Designing an antibody Fv against the copper chaperone CopZ

The surface this antibody covers on bacterial CopZ is largely helical and rich in alanine and glycine, with polar loops and a short strand along its edge. Such small side chains let a binder come close to the target's backbone.

The target sequence is: MEKVKLNVKGMSCQHCVKAVESALEAIDGVSSVKVKLSSGTAVVLYDGAKTNVGALKAAINAQGYQAE

The starting Fv is: VH: QVQLVQSGAEVKKPGASVKVSCKASGYSLDTSAISWVRQAPGQGIEWMGWIFSKYDYANYAQKVQGRVTMTTDRSTSTAYMDLRSLRSDDTAVYYCARWVFPPADDHDPEKYKNVWGQGTTVTVSS VL: DVVMTQSPLSLPVTLGQPASISCRSSQSVVLGGGVNRLNWFQQRPGQSPRRLIYKASIRDSGVPDRFSGSGSGTDFTLKISRVEAEDVGFYYCMQEKVLRVTFGGGTKVEIK

Predicted structure:
């Protein structure tokens, strides 16, 4: 299991948090997601054999936000 | 002005490969996704995949998974779609598009404008 | 995959009259704070597709206000208030709720 903390730009509301959480949770290999609106961060636990940080960032971008 | 210009028409035999290029101007490839879609004669639009240049990540439609590779070359601002093991039912017009996904809380159409390439006709015949 | 079903498949219309195209999704396309991740595209004969509507109801830049989108969840409508000759072509709905996006089968609009 791998752990990554991503900076997520552009989230302004709790509904935005739910969108990002749902998008990340839907990825095969993701076991947990914690998104914090106040700090603009997403902490993701994932199986590096099934997914990777690029896929996580692309999923965030597909919801209209930028990941770093 | 944002513009996508695709490579010219291709005629291929079954079993061959085709690599279609999509040159971007007026923006950085890292600011958006590139979508590839195709349209067979008399048929609807079929999505083939995304390439996210900033994240070095591509996601493909299930129907073409294993036969397609999407890449970008930042130095030439060009995206590529390489489709292998061609079949007659791969005959289509192939389009690239610059895609910016709008967030829930912003409604400015100028920020989320899509731009399409002119299309590339690929004909697969024996 | 989310299946997108359009009706009608063919829509002959008299110039100056309204047109209405329906799109239904196999599952809700709502994500991100109640936002409908639903697009409408126009494809004129011999041309690349062009987005008309995103988020179900927002007109893209440069799209005439005779085009409007409505609907929520699984049922969506594209309307053309007064069809002009330049509106001939195919219209597609498309969902982007999930990364593996899907298009409807298309609706051909033609002048009768």

Numbering runs sequentially along each chain. HC and LC mark the binder's heavy and light chains, and residues without either label belong to CopZ. All structures and outcomes here come from computation, with nothing measured by experiment. Each step modifies the best design so far, called the parent sequence.

Consider first HC Y55->M/HC Y57->F/HC F101->Y/LC L31->D. In CDR-H2, HC Y55 lies against K57, A58 and N61 and hydrogen-bonds to Q66 and the A67 backbone, while HC Y57 covers G54, A55 and A58. HC F101 in CDR-H3 meets N61 and A62, and LC L31 in CDR-L1 touches S22. Relative to the parent sequence, predicted affinity is greatly lowered. The variant cannot be placed reliably, though losing the hydrogen bonds of HC Y55 may contribute.

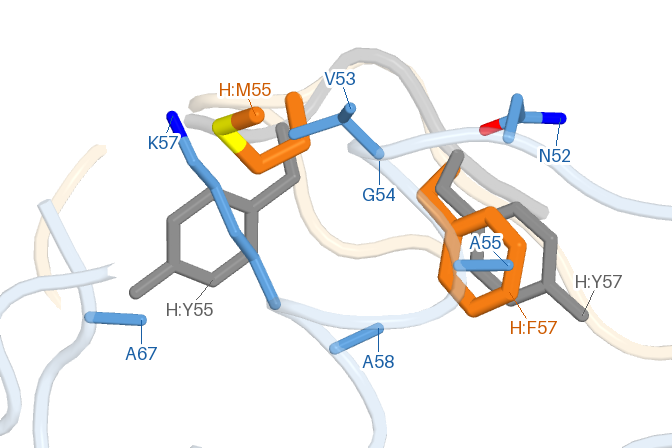
HC Y55->M/HC Y57->F overlaid on the parent's pose near G54, K57 and A58, with old side chains gray, new ones orange and target residues blue. Each close-up shows one of several predicted models, with close polar atoms joined by dashes; a bond that most other predictions lack is treated as absent in the text.

HC Y55->F/HC Y57->K/LC G32->A/LC G33->P changes the same tyrosines, plus CDR-L1 glycines that graze H15. If these are engineered in, CopZ is predicted to find the binder a far looser partner. No dependable pose emerges. Phenylalanine lacks the hydroxyl, lysine lacks the ring, and replacing glycine restricts a loop, so several causes are plausible.

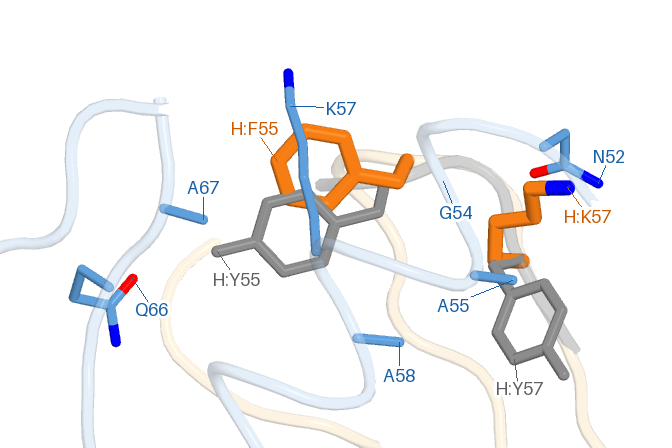
HC Y55->F/HC Y57->K overlaid on the parent's pose near A58, Q66 and A67.

HC F101->W/LC L99->S enlarges the ring on N61 and A62 and shortens a CDR-L3 leucine that just reaches A62. Incorporating the pair is expected to reduce affinity. Tryptophan keeps A62 but loses N61, serine makes no lasting contact, and HC Y55 loses its bond to Q66. The larger ring may shift the fit, or the leucine may be missed.

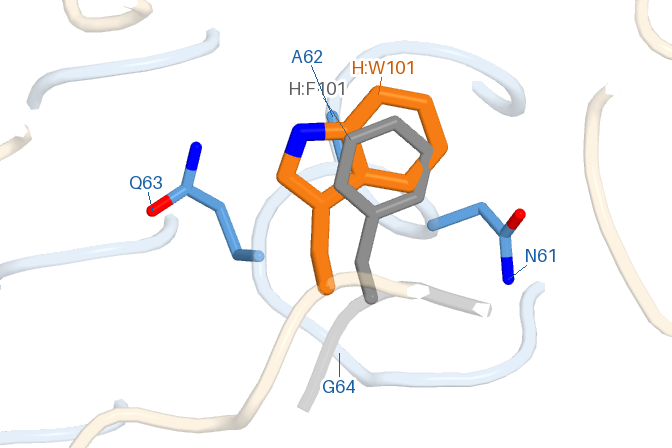
HC F101->W beside N61, A62, Q63 and G64.

HC Y57->V/HC P102->Q replaces the ring over G54, A55 and A58 and a CDR-H3 proline that brushes Q63 and G64. Following these substitutions, the modelled complex is much less stable. Valine no longer reaches A55, while glutamine touches as lightly as proline did. Reduced helix coverage and a floppier loop could both matter.

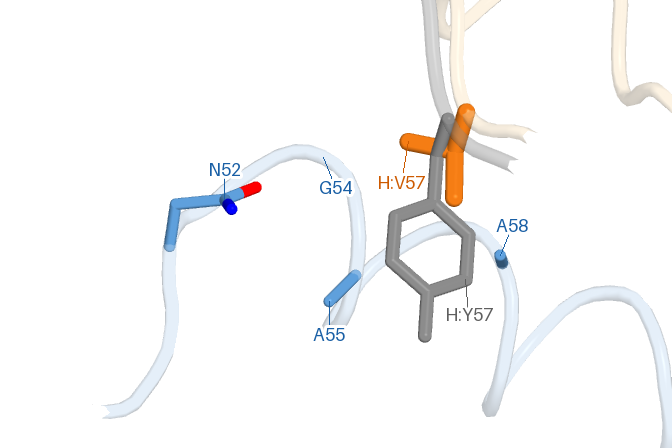
HC Y57->V beside G54, A55 and A58.

HC P102->G/HC H107->S/LC E96->D changes that proline along with CDR-H3 and CDR-L3 residues that have no regular contact with CopZ. Here the combination lowers predicted binding. Contacts at these positions are unchanged and do not explain the loss.

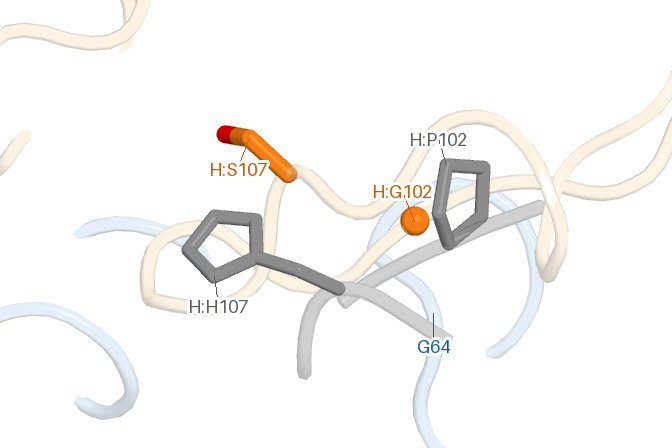
HC P102->G/HC H107->S, with target G64.

Now consider HC V100->G/LC R37->K/LC V98->G. The valines, in CDR-H3 and CDR-L3, have no steady hold on CopZ, while LC R37 in CDR-L1 hydrogen-bonds to the A62 backbone. Predicted affinity is raised, and this becomes the parent sequence. Lysine keeps that bond and also bonds to Q63. Elsewhere, HC Y55 gains packing against A67, and LC L99 against A55 and A59. Lysine's compact amine may suit the helix end, and the neighboring glycine may let LC L99 settle, but the step cannot apportion credit.

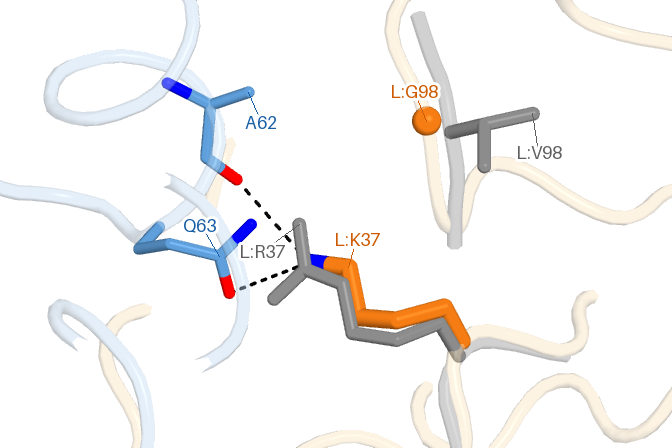
LC R37->K/LC V98->G near A62 and Q63, with the earlier binder overlaid on the variant's pose.

HC F52->A/HC F101->I/HC P103->V/LC G32->L spans the site. HC F52 in CDR-H2 rests on A58 and N61, HC F101 on N61 and A62, and HC P103 on G64 and Y65, while the LC G32 backbone bonds to S22. With these built in, CopZ is expected to find a much looser partner. The binding geometry is uncertain, but removing both rings probably leaves the helix poorly covered.

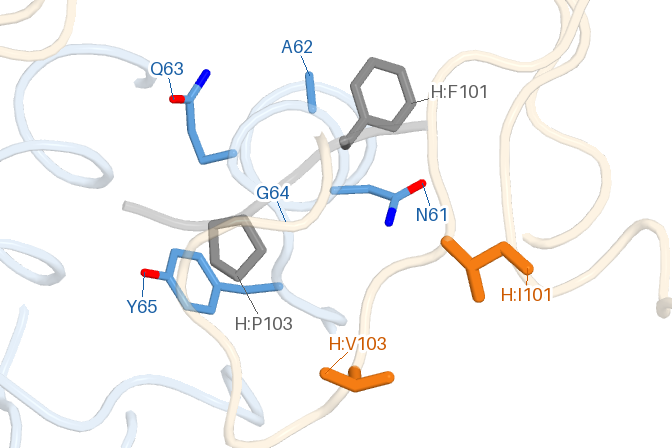
HC P103->V/HC F101->I overlaid on the parent's pose near N61, A62, G64 and Y65.

Next comes HC S32->T/HC F52->M/HC D105->P/LC L99->G. HC S32 in CDR-H1 skims N61, which HC F52 also meets. HC D105 in CDR-H3 bonds to S12 and lies against C13 and C16, and LC L99 covers A55, A58 and A59. Incorporating the set sharply reduces computed affinity, and no trustworthy pose results. Proline cannot reproduce aspartate's side-chain hydrogen bonding, nor glycine leucine's packing, and either loss could contribute.

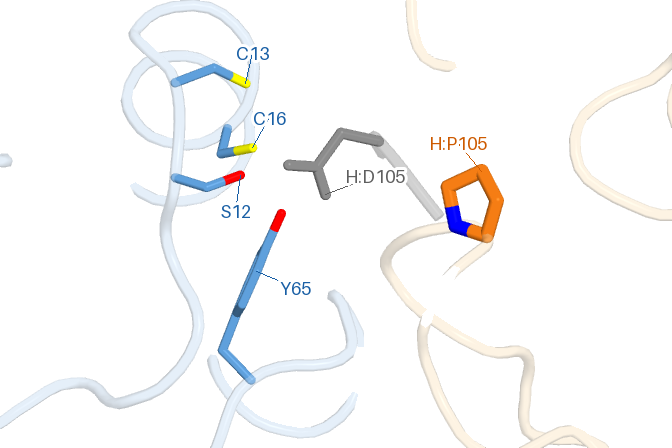
HC D105->P overlaid on the parent's pose near S12, C13, C16 and Y65.

HC Y55->H/HC Y57->K/HC F101->L/HC P102->S alters the rings along the helix from G54 to A62 and the proline beside G64. Following this change, the predicted complex is far less stable. Its contacts cannot be read with confidence, but the replacements probably cover the alanines less well than broad rings do.

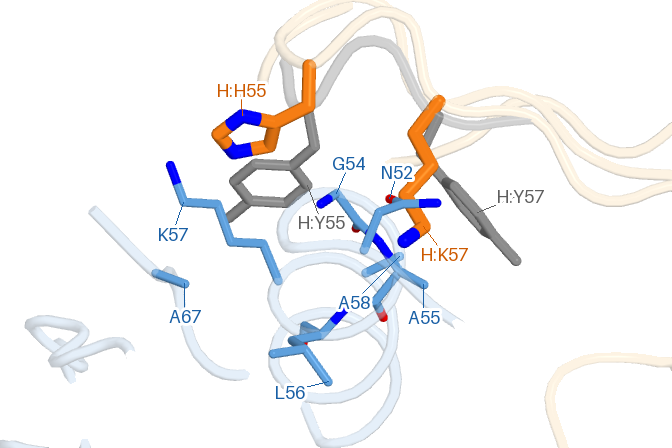
HC Y55->H/HC Y57->K overlaid on the parent's pose near G54, A55, K57 and A58.

HC Y55->D/LC V35->Y replaces the tyrosine linking the helix to Q66 and A67, and a CDR-L1 valine at the fringe of A19. Here the pair greatly lowers predicted binding and leaves no reliable pose. Aspartate would put a short, charged group where a ring packed, although the added light-chain bulk could also interfere.

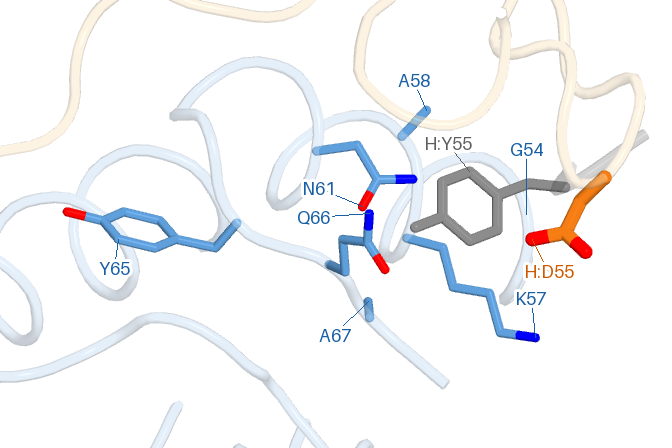
HC Y55->D with K57, A58, N61, Q66 and A67.

Consider HC S32->L/LC G32->K, where the serine grazes N61 and the glycine backbone bonds to S22. Against the parent sequence, computed affinity is lowered. Lysine retains the S22 bond, packs against K18 and S22, forms a salt bridge with E25 and bonds backbone to backbone with A19. LC L31 gains A19 and LC L99 gains I27. However, the new leucine has no lasting contact, HC D105 loses C13, and LC L31 loses A23. Those losses may outweigh the gains, since an exposed salt bridge often contributes little.

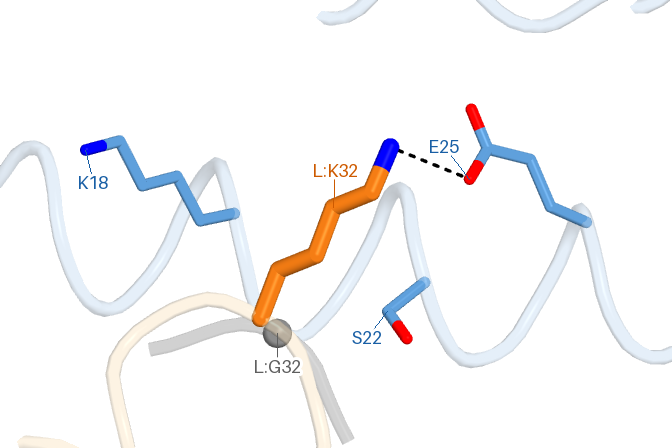
LC G32->K beside K18, S22 and E25.

HC D30->Q/HC Y55->Q/HC P103->H/LC K37->G changes a CDR-H1 aspartate that brushes Q66, the tyrosine bonded to Q66, the proline on G64 and Y65, and the lysine bonded to A62 and Q63. If all are introduced, the binder is predicted to be a far looser partner. It has no convincing placement, plausibly because packing and hydrogen bonds are disturbed together.

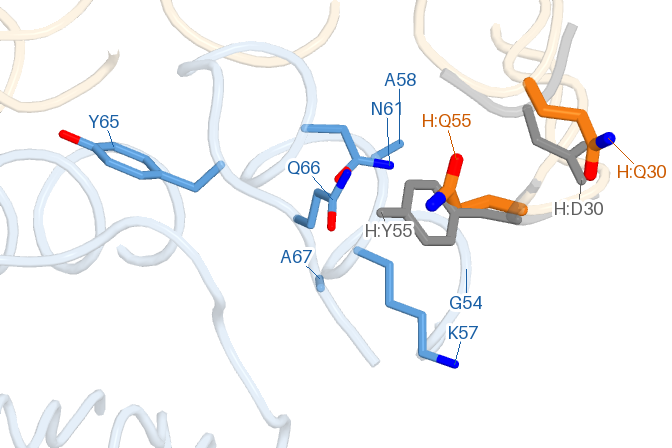
HC Y55->Q/HC D30->Q with K57, N61, Q66 and A67.

HC Y57->S/HC P103->S/LC K37->M revisits that proline and lysine, along with the ring over G54, A55 and A58. Incorporating these is predicted to reduce affinity. HC S57 touches G54 and bonds to the A55 backbone, and HC S103 retains proline's contacts, but methionine only grazes Q63. HC W50 picks up A58, HC Y55 trades packing on A67 for G54, and HC D105 leaves C13 and C16 for G10. This rearrangement apparently fails to repay the lost ring and lysine bonds.

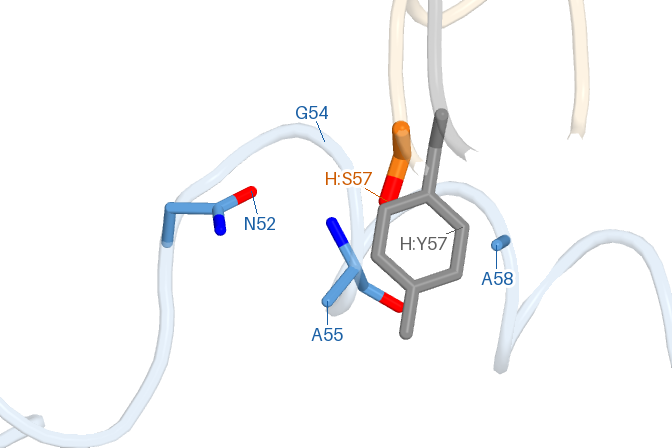
HC Y57->S beside G54, A55 and A58.

HC A104->P/HC N114->Q lies within CDR-H3. The alanine lightly touches H15, Q63 and Y65, and the asparagine has no consistent target contact. Following the substitutions, the modelled complex is more stable, and both are carried forward. Proline packs against C16 and Y65, and HC D105 gains packing on Y65, although HC Y55 loses its packing on A67. Glutamine stays out of contact. Proline is the likelier contributor, perhaps filling space and stiffening the loop, but it is not tested alone.

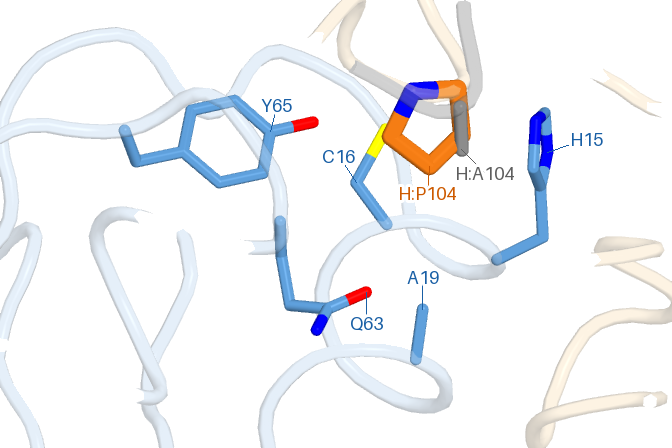
HC A104->P among H15, C16, A19, Q63 and Y65.

In HC I34->L/HC D106->S/HC H107->Y/LC V35->I, the heavy-chain residues, in CDR-H1 and CDR-H3, make no persistent contact, and the valine skims H15 and A19. Here the set raises predicted binding and becomes the parent sequence. The new residues touch CopZ no more than the old, and HC F101 even loses N61, so contacts do not explain the gain. Loop shape or the removed negative charge might.

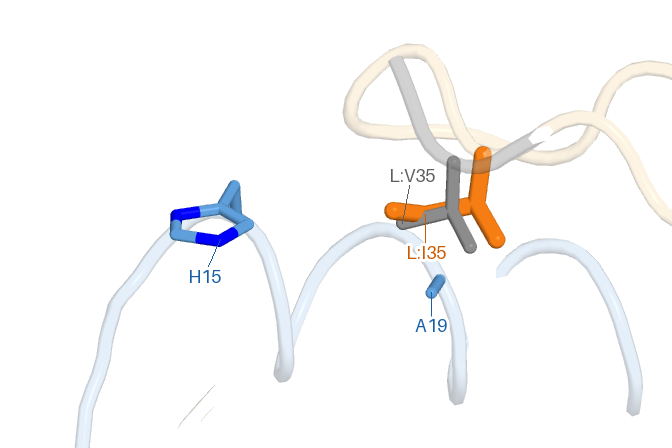
LC V35->I beside H15 and A19.

Consider HC F101->R/HC P103->T/LC G32->Y/LC I35->R. The phenylalanine rests on A62, the proline on G64 and Y65, the glycine backbone bonds to A19 and S22, and the isoleucine brushes H15 and A19. Predicted affinity falls far below that of the parent sequence. HC R101 packs on A62 and bonds to its backbone, and LC R35 meets A19. But threonine loses proline's packing, and tyrosine exchanges glycine's bonds for contact with H15 and K18. HC Y55 also loses its Q66 bond, and HC D105 its packing on C13 and Y65, suggesting that the added bulk unsettles the wider interface.

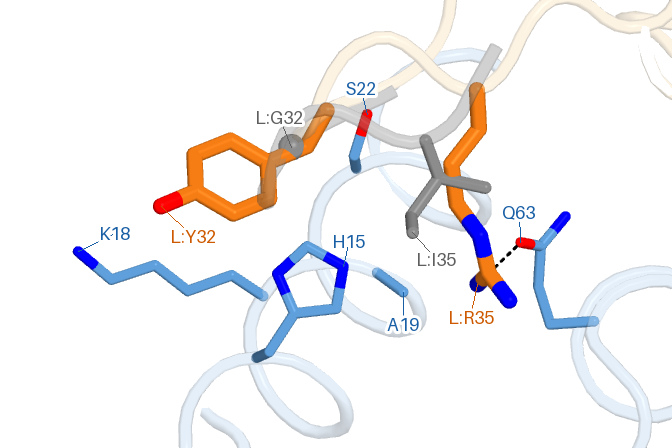
LC G32->Y/LC I35->R near H15, K18, A19 and S22.

HC Y57->S/LC I35->E/LC L99->H replaces the ring over G54, A55 and A58, the isoleucine near H15 and A19, and the leucine against I27, A55, A58 and A59. If these are engineered in, CopZ is expected to find a much looser partner. No pose is well supported, but more polar side chains probably suit this nonpolar patch poorly.

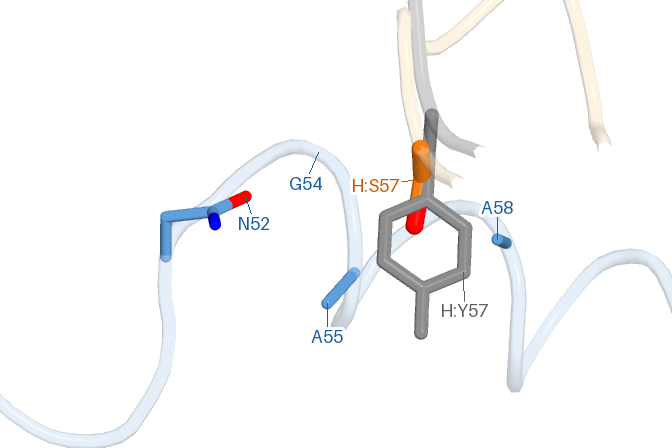
HC Y57->S with N52, G54, A55 and A58.

The best design carries HC I34->L/HC V100->G/HC A104->P/HC D106->S/HC H107->Y/HC N114->Q and LC V35->I/LC R37->K/LC V98->G. It is predicted to bind far better than the starting Fv, with a confidently modelled interface.

Its sequence is: VH: QVQLVQSGAEVKKPGASVKVSCKASGYSLDTSALSWVRQAPGQGIEWMGWIFSKYDYANYAQKVQGRVTMTTDRSTSTAYMDLRSLRSDDTAVYYCARWGFPPPDSYDPEKYKQVWGQGTTVTVSS VL: DVVMTQSPLSLPVTLGQPASISCRSSQSVVLGGGINKLNWFQQRPGQSPRRLIYKASIRDSGVPDRFSGSGSGTDFTLKISRVEAEDVGFYYCMQEKGLRVTFGGGTKVEIK

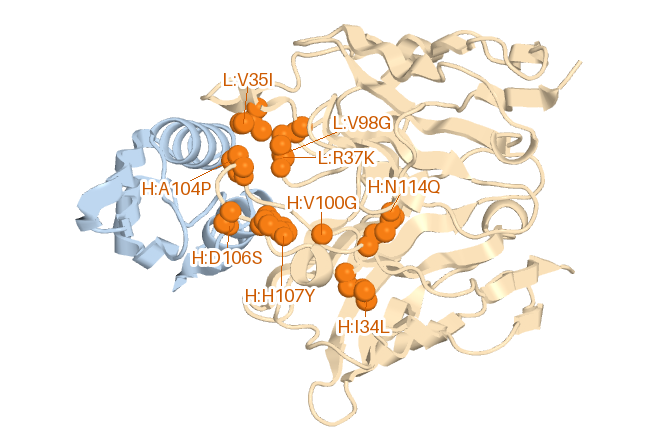
The final complex, with CopZ pale blue, the binder pale orange and side chains that differ from the start as orange spheres.

The predictions favor broad rings against CopZ's alanine-rich helix, at HC F52, HC Y55, HC Y57 and HC F101, with nonpolar LC L99 covering I27 and the nearby alanines. Around this core they favor well-placed hydrogen bonds: HC Y55 to Q66 and A67, HC K54 and the HC T31 backbone to Q66, LC K37 to A62 and Q63, and HC D105 to S12 and Y65. Prolines at HC 102 to 104 appear to suit the loop facing G64 and Y65. On the other helix, LC L31 packs against S22 and A23, while glycine at LC 32 offers its backbone to A19 and S22.

The predictions disfavor variants that replace the core rings, make LC L99 small or polar, enlarge LC G32, or remove hydrogen bonding at LC 37 or HC 105. Because every step combines substitutions, these are patterns rather than isolated effects. The computed gains come from keeping the core and making modest changes beside it.